Researcher: The target is the CRISPR-associated endoribonuclease Cas2 from Planctomycetota.

Target sequence: MSRYVAAYDIARNSRRDRVARILREYGRRVQRSVFEIDIDPEDLNDLQLRIGSLLARDDRFDFFPIDVRFPQRRLSWQRNPLVDSCVIVIG

Starting minibinder: SAERRRIEAQFEDLAAAQRENWGFSDAQVEEVRRVVRRGGRRALRNLRIVLAQMPRDRSPEEVIAAFLELDAASQ

Computed backbone of the complex, before any changes:
């Protein structure tokens, strides 16, 4: 299993929804146009073709690998009402 | 069969790309559909390759010709 951030900029709603539906097979949405996925490396090429075949000329799509060995280096801001401050909790 | 239905469903996602991104007519989409129905998973994959990788300034006729050539070569 390898982990990736999938990030895209796709203008047409129907095309964007199809890409999101595919990405939900492998992971979860973390931002409006950003998914975090887990995928067997042998399946990545087929996933790239599935997505690439849907994209229009001006669409953007990227995979960025995540190094799962160092999870504590990941930073995030939380807007959960239970968090009393803007301090980022870094594990 | 379940596999045939899965292939047909996946083709319908690509039908939108054929029309919207490449300007295929309904007749052109149906021509490609018939090839994918006969060729199954292999033909579907070849269609994805062509739609993902062809230069974007190509005409629908050129894209279909490339698909048919790739499909024939893969048999």
């Amino acid at each position: 299993m390898s982990r990736y951030v999938a990030a895209y900029d796709i203008a047409r709603n129907s095309r964007r929804d199809r890409v999101a539906r595919i990405l939900r097979e492998y992971g979860r949405r973390v931002q409006r146009s950003v998914f975090e996925i887990d995928i067997d490396p042998e399946d990545l090429n087929d996933l790239q073709l599935r997505i690439g075949s849907l994209l229009a000329r001006d669409d953007r799509f990227d995979f960025f690998p995540i190094d799962v060995r160092f999870p504590q280096r990941r930073l995030s801001w939380q807007r959960n009402p239970l968090v009393d401050s803007c301090v980022i909790v870094i594990g | 069969s379940a596999e045939r239905r899965r292939i047909e469903a996946q083709f319908e996602d690509l039908a939108a790309a054929q029309r919207e991104n490449w300007g295929f007519s309904d007749a052109q989409v149906e021509e490609v559909r018939r090839v994918v129905r006969r060729g199954g998973r292999r033909a579907l994959r070849n269609l994805r390759i062509v739609l993902a990788q062809m230069p974007r300034d190509r005409s629908p006729e050129e894209v279909i010709a490339a698909f048919l050539e790739l499909d024939a070569a893969s048999q």

All structures and outcomes here come from computation, not measurement.

Does E20W/N21Y/R48W leave the target bound more firmly than the starting design does?

Modeller: No, far less firmly, by prediction. Binder E20 forms salt bridges with target R12 and R15, N21 hydrogen-bonds to the backbone of target L54 and L55, and R48 lies against target L49, R50 and S53. With three aromatics there, no reliable complex emerges, and the blame can't be divided. The starting design remains the parent, the one each candidate is built on and compared with.

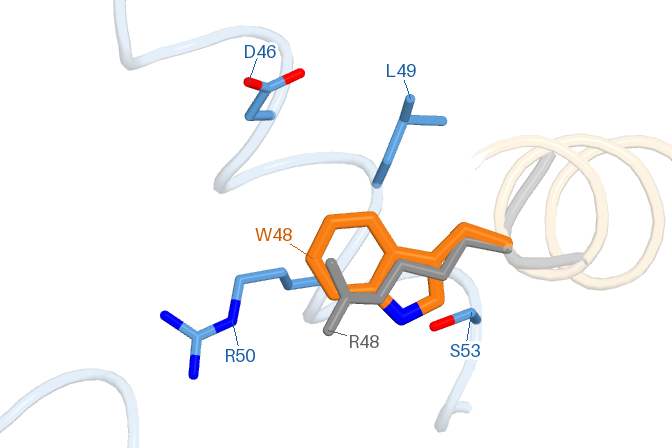
R48W, overlaid on the parent's pose near target L49, R50 and S53, with the old side chain gray, the new one orange and target residues blue. Each close-up shows one of several predicted models, with close polar atoms joined by dashes; a bond that most other predictions lack is treated as absent in the text.

Researcher: How does N21L, in the binder's first helix, change binding?

Modeller: It sharply erodes predicted binding, leaving no dependable pose. Leucine is close to asparagine in size but lacks its amide, so losing the hydrogen bonds to the target's backbone is the likely cause.

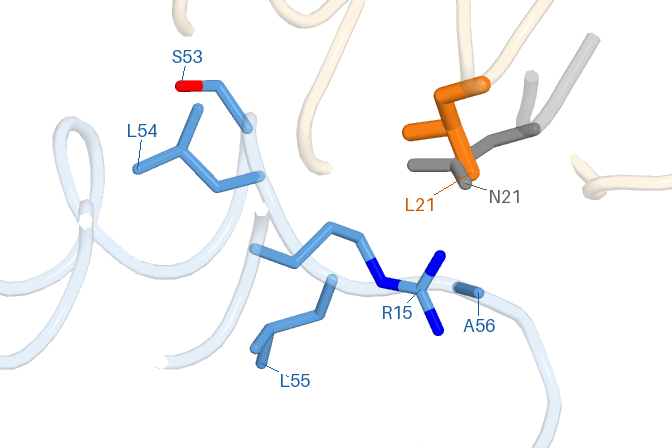
N21L beside target L54, L55 and A56.

Researcher: Does D13M, in the same helix, reduce the binder's hold?

Modeller: No, the modelled hold is about the same, and the parent stays. Aspartate forms a salt bridge with target R18. Methionine still rests against R18 and also reaches target L54, so nonpolar contact may make up for the lost charge pair.

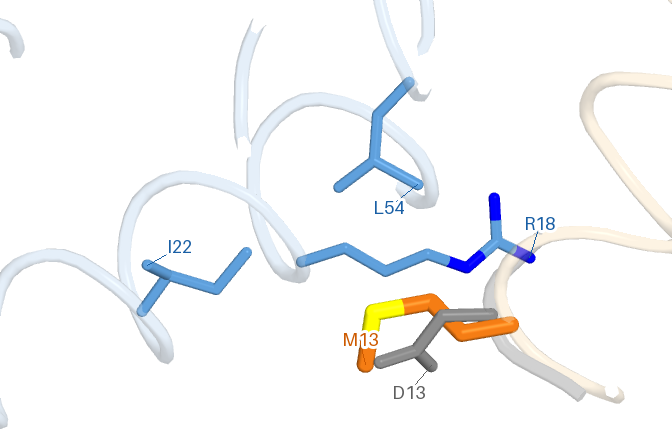
D13M with target R18 and L54.

Researcher: Would binding suffer with A17N?

Modeller: Yes, it is predicted to suffer badly. This first-helix alanine just grazes target S53 and L54, and asparagine yields no trustworthy pose. There may be too little room for a larger, polar group.

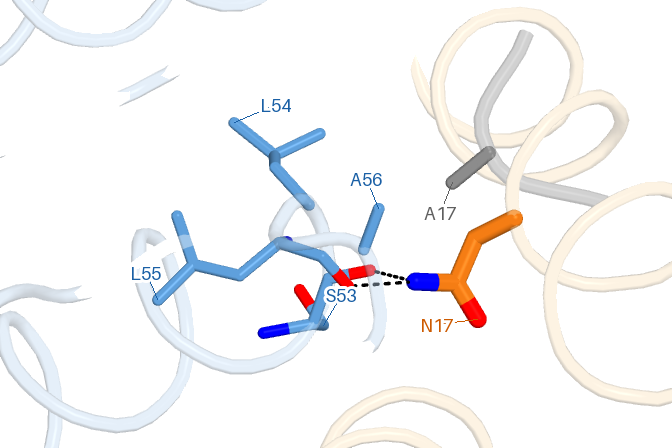
A17N next to target S53 and L54.

Researcher: Is the target bound more firmly with D13E?

Modeller: No, much less firmly in the model, with no convincing complex. Glutamate keeps the charge that pairs with target R18 and adds only one methylene. Since the longer methionine is tolerated, size alone is no explanation, and the contacts don't supply one.

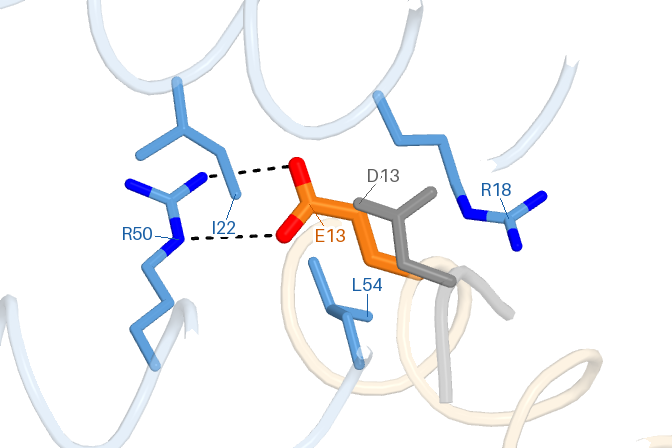
D13E near target R18 and L54.

Researcher: What does Q10L do to binding?

Modeller: It boosts predicted binding and becomes the parent. Glutamine, in the first helix, has no lasting target contact, while leucine brushes target R50. Binder E20 also gains a salt bridge with target R18, so the benefit may be partly indirect.

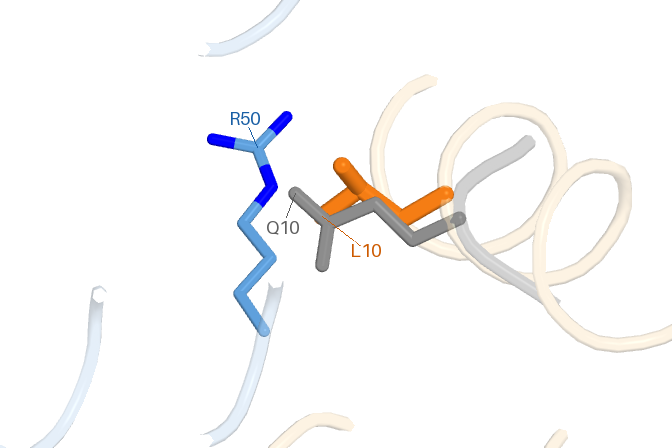
Q10L beside target R50.

Researcher: Does D13R/L51N/Q53F reduce the hold?

Modeller: Yes, the computed hold drops steeply, and no pose is credible. In this parent, D13 pairs with target R18 and R21, which would probably repel an arginine. In the binder's third helix, L51 rests on target S53 and Q53 skims target L49. Any of the swaps could be responsible.

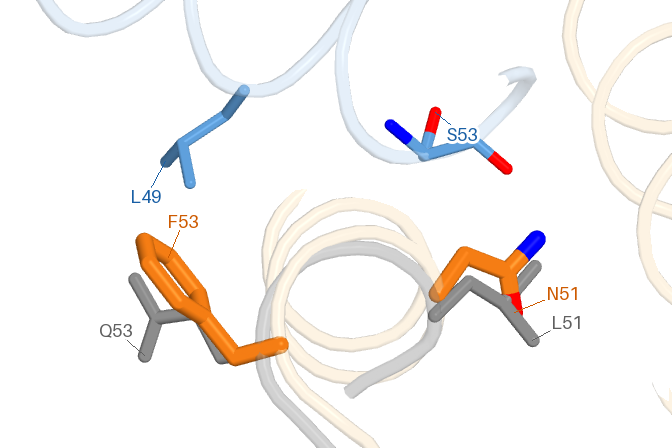
L51N and Q53F, overlaid on the parent's pose by target L49 and S53.

Researcher: If the swaps are A16G/R48D/I49M, does binding suffer?

Modeller: Yes, severely, according to the prediction, and there is no reliable pose to inspect. Binder A16 lightly touches target R18, while R48 and I49 both lean on target L49. Glycine could loosen the first helix, and aspartate lacks arginine's long stem for packing, but neither idea is isolated here.

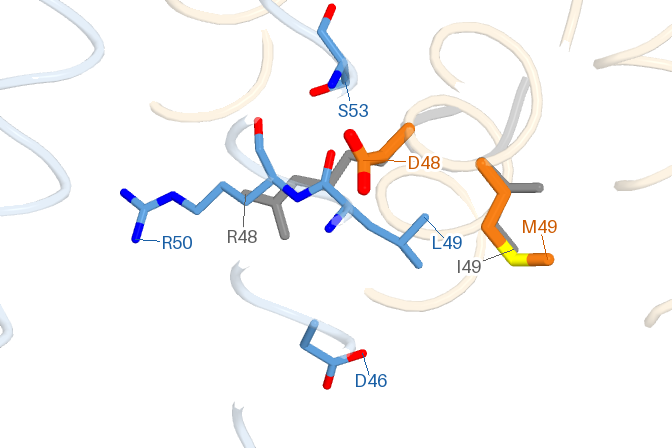
R48D and I49M, overlaid on the parent's pose near target L49, R50 and S53.

Researcher: Does D13W/A16W/R56D bind the target more firmly?

Modeller: No, predicted binding is far weaker, without a dependable complex. Two tryptophans replace small residues facing target R18. Binder R56, in a loop, hydrogen-bonds to the backbone of target L55 and lies against target R57. Crowding or the loss of that loop arginine could each contribute.

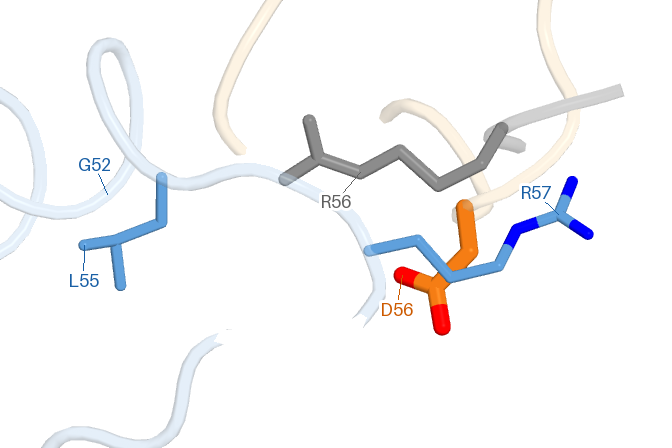
R56D, overlaid on the parent's pose by target G52, L55 and R57.

Researcher: How does L14A change binding?

Modeller: It improves modelled binding and is carried forward. In the parent, this first-helix leucine only grazes target S53 and L54, and alanine keeps a light touch on L54. Binder D13 now rests against target L54, suggesting that less bulk lets the helix settle better.

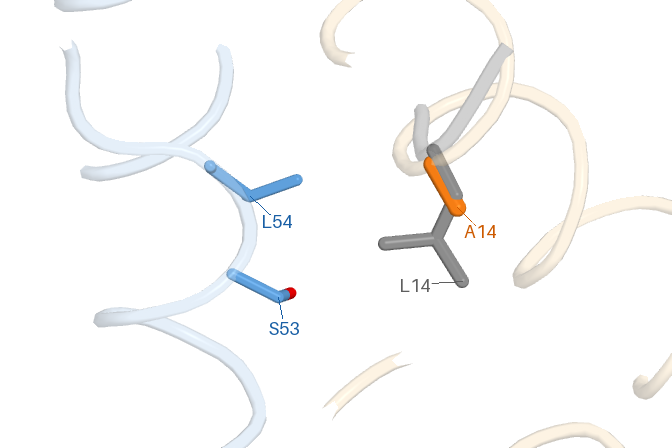
L14A with target S53 and L54.

Researcher: Does R48M weaken the hold?

Modeller: Yes, the predicted hold is reduced, so the parent stays. Methionine keeps arginine's contacts with target L49, R50 and S53 and removes a positive charge near R50, which sounds favorable. Binder L10 gains packing on target R50, while A16 loses it on target R18. These contacts don't readily explain the decline.

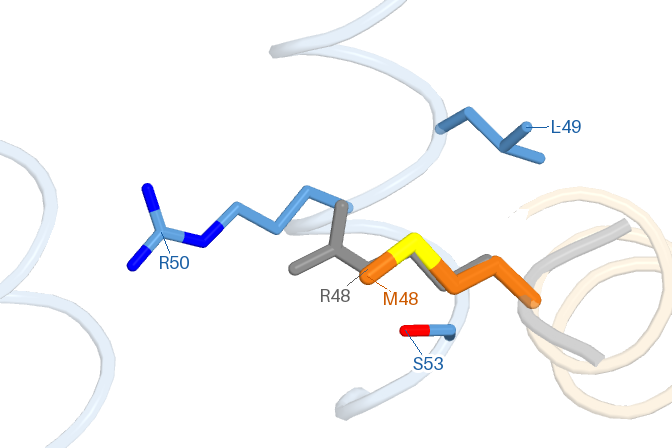
R48M against target L49, R50 and S53.

Researcher: Would binding suffer with Q18M/R48M/Q53E?

Modeller: No, it is expected to improve, and this becomes the parent. Binder position 18 has no stable target contact before or after, E53 gives up glutamine's slight touch on target L49, and M48 again covers target L49, R50 and S53.

Elsewhere, binder L10 settles on target R50, E20 hydrogen-bonds to target S14, and R56 to the backbone of target G52. Binder A16 and A52 lose some packing, and N21 loses its bond to target L55. Since R48M alone does worse, the gain seems to need one or both companions, though how they help is unclear.

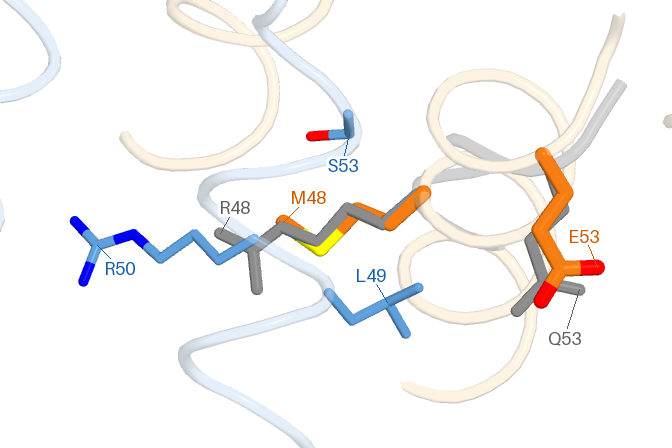
R48M and Q53E near target L49, R50 and S53.

Researcher: Is the target held more firmly with L10E?

Modeller: No, about as firmly in the prediction, so leucine stays. Both side chains lie against target R50, and glutamate forms no salt bridge with it. Binder A16 regains contact with target R18, while D13 loses its salt bridge there, perhaps an even trade.

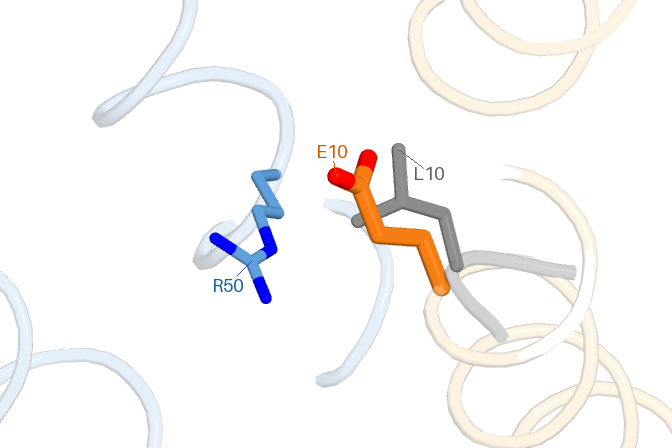
L10E beside target R50.

Researcher: What does D13E/L51A/D57G do to binding?

Modeller: It greatly erodes computed binding, and no pose is convincing. Binder D13 bridges target R18 and R21, L51 rests on target S53, and loop residue D57 brushes target R57. D13E is very damaging alone in the starting design, so it may suffice here, though the other swaps could add to the loss.

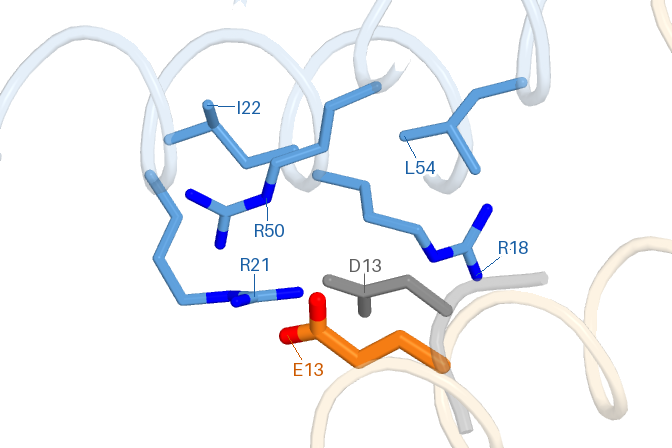
D13E, overlaid on the parent's pose near target R18, R21 and L54.

Researcher: Does R6K/M48F/D57K reduce the hold?

Modeller: Yes, the modelled hold is reduced. Binder R6, in the first helix, has a salt bridge with target E25, whereas K6 has no lasting contact. F48 touches the same residues as methionine, and K57 loses the light contact with target R57. The links from binder D13 to target R18 and from N21 to target R15 also go. Fewer polar contacts may explain it, but no swap can be singled out.

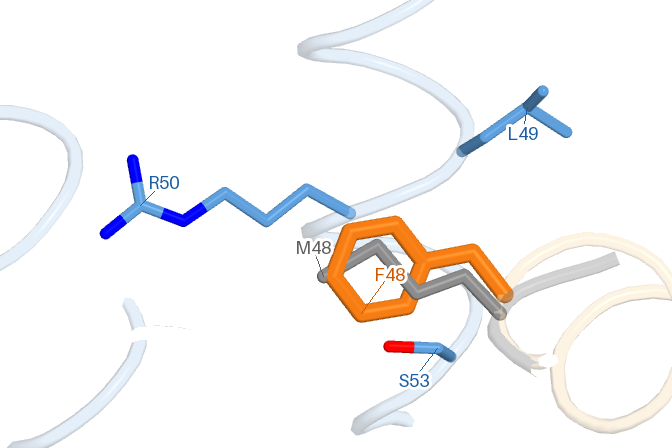
M48F against target L49, R50 and S53.

Researcher: Would binding suffer with N21H?

Modeller: Yes, heavily, by prediction. Asparagine hydrogen-bonds to target R15 and the backbone of L54, and rests on A56. Histidine keeps the A56 contact but bonds to the backbone of target L55 instead. Together with N21L, this suggests the site needs the amide's particular shape and bonding pattern.

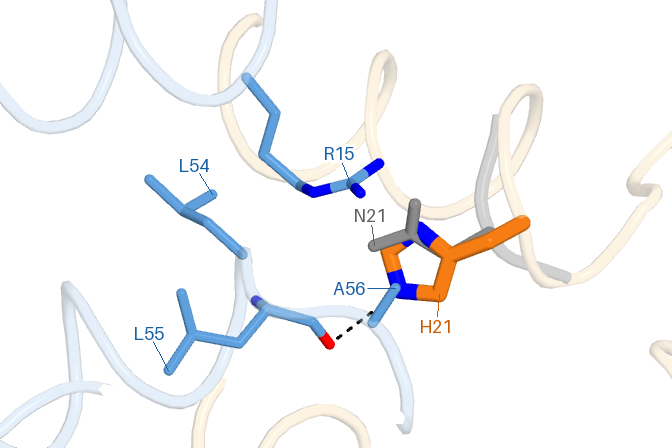
N21H with target R15, L54, L55 and A56.

Researcher: Which design is best overall?

Modeller: The one carrying Q10L/L14A/Q18M/R48M/Q53E. It is predicted to bind far better than the start, with a confidently modelled interface.

Final sequence: SAERRRIEALFEDAAAAMRENWGFSDAQVEEVRRVVRRGGRRALRNLMIVLAEMPRDRSPEEVIAAFLELDAASQ

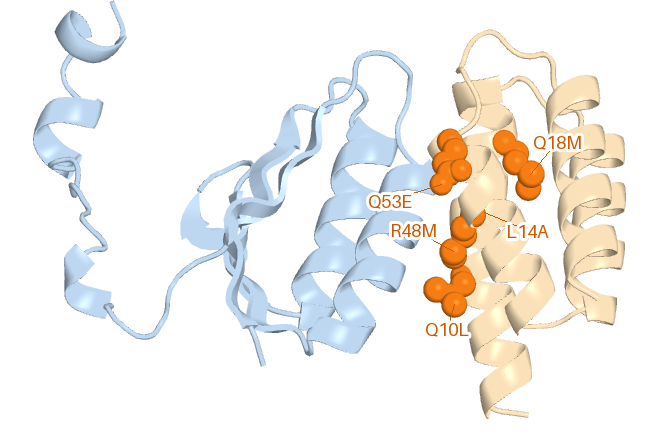
The final complex, with the target pale blue, the binder pale orange and side chains that differ from the start as orange spheres.

Researcher: What does this target want from a binder?

Modeller: The predictions favor asparagine at binder position 21, bonding to target R15 and the L54 backbone, and small alanines at 14 and 17, next to target L54. Position 13, facing target R18, accepts aspartate or methionine. At 10, leucine or glutamate can lie against target R50.

The best design also keeps binder R6, E20 and R45 paired with target E25, R18 and D46, and R56 bonded to the backbone of target G52 and L55. Binder M48, I49, L51 and A52 cover the target's L49 to S53 stretch. Support for these is less direct, since none but 48 is changed alone, and methionine there is favored only alongside Q18M/Q53E.

The predictions argue against leucine or histidine at 21, asparagine at 17 and glutamate at 13, however conservative some of those swaps look.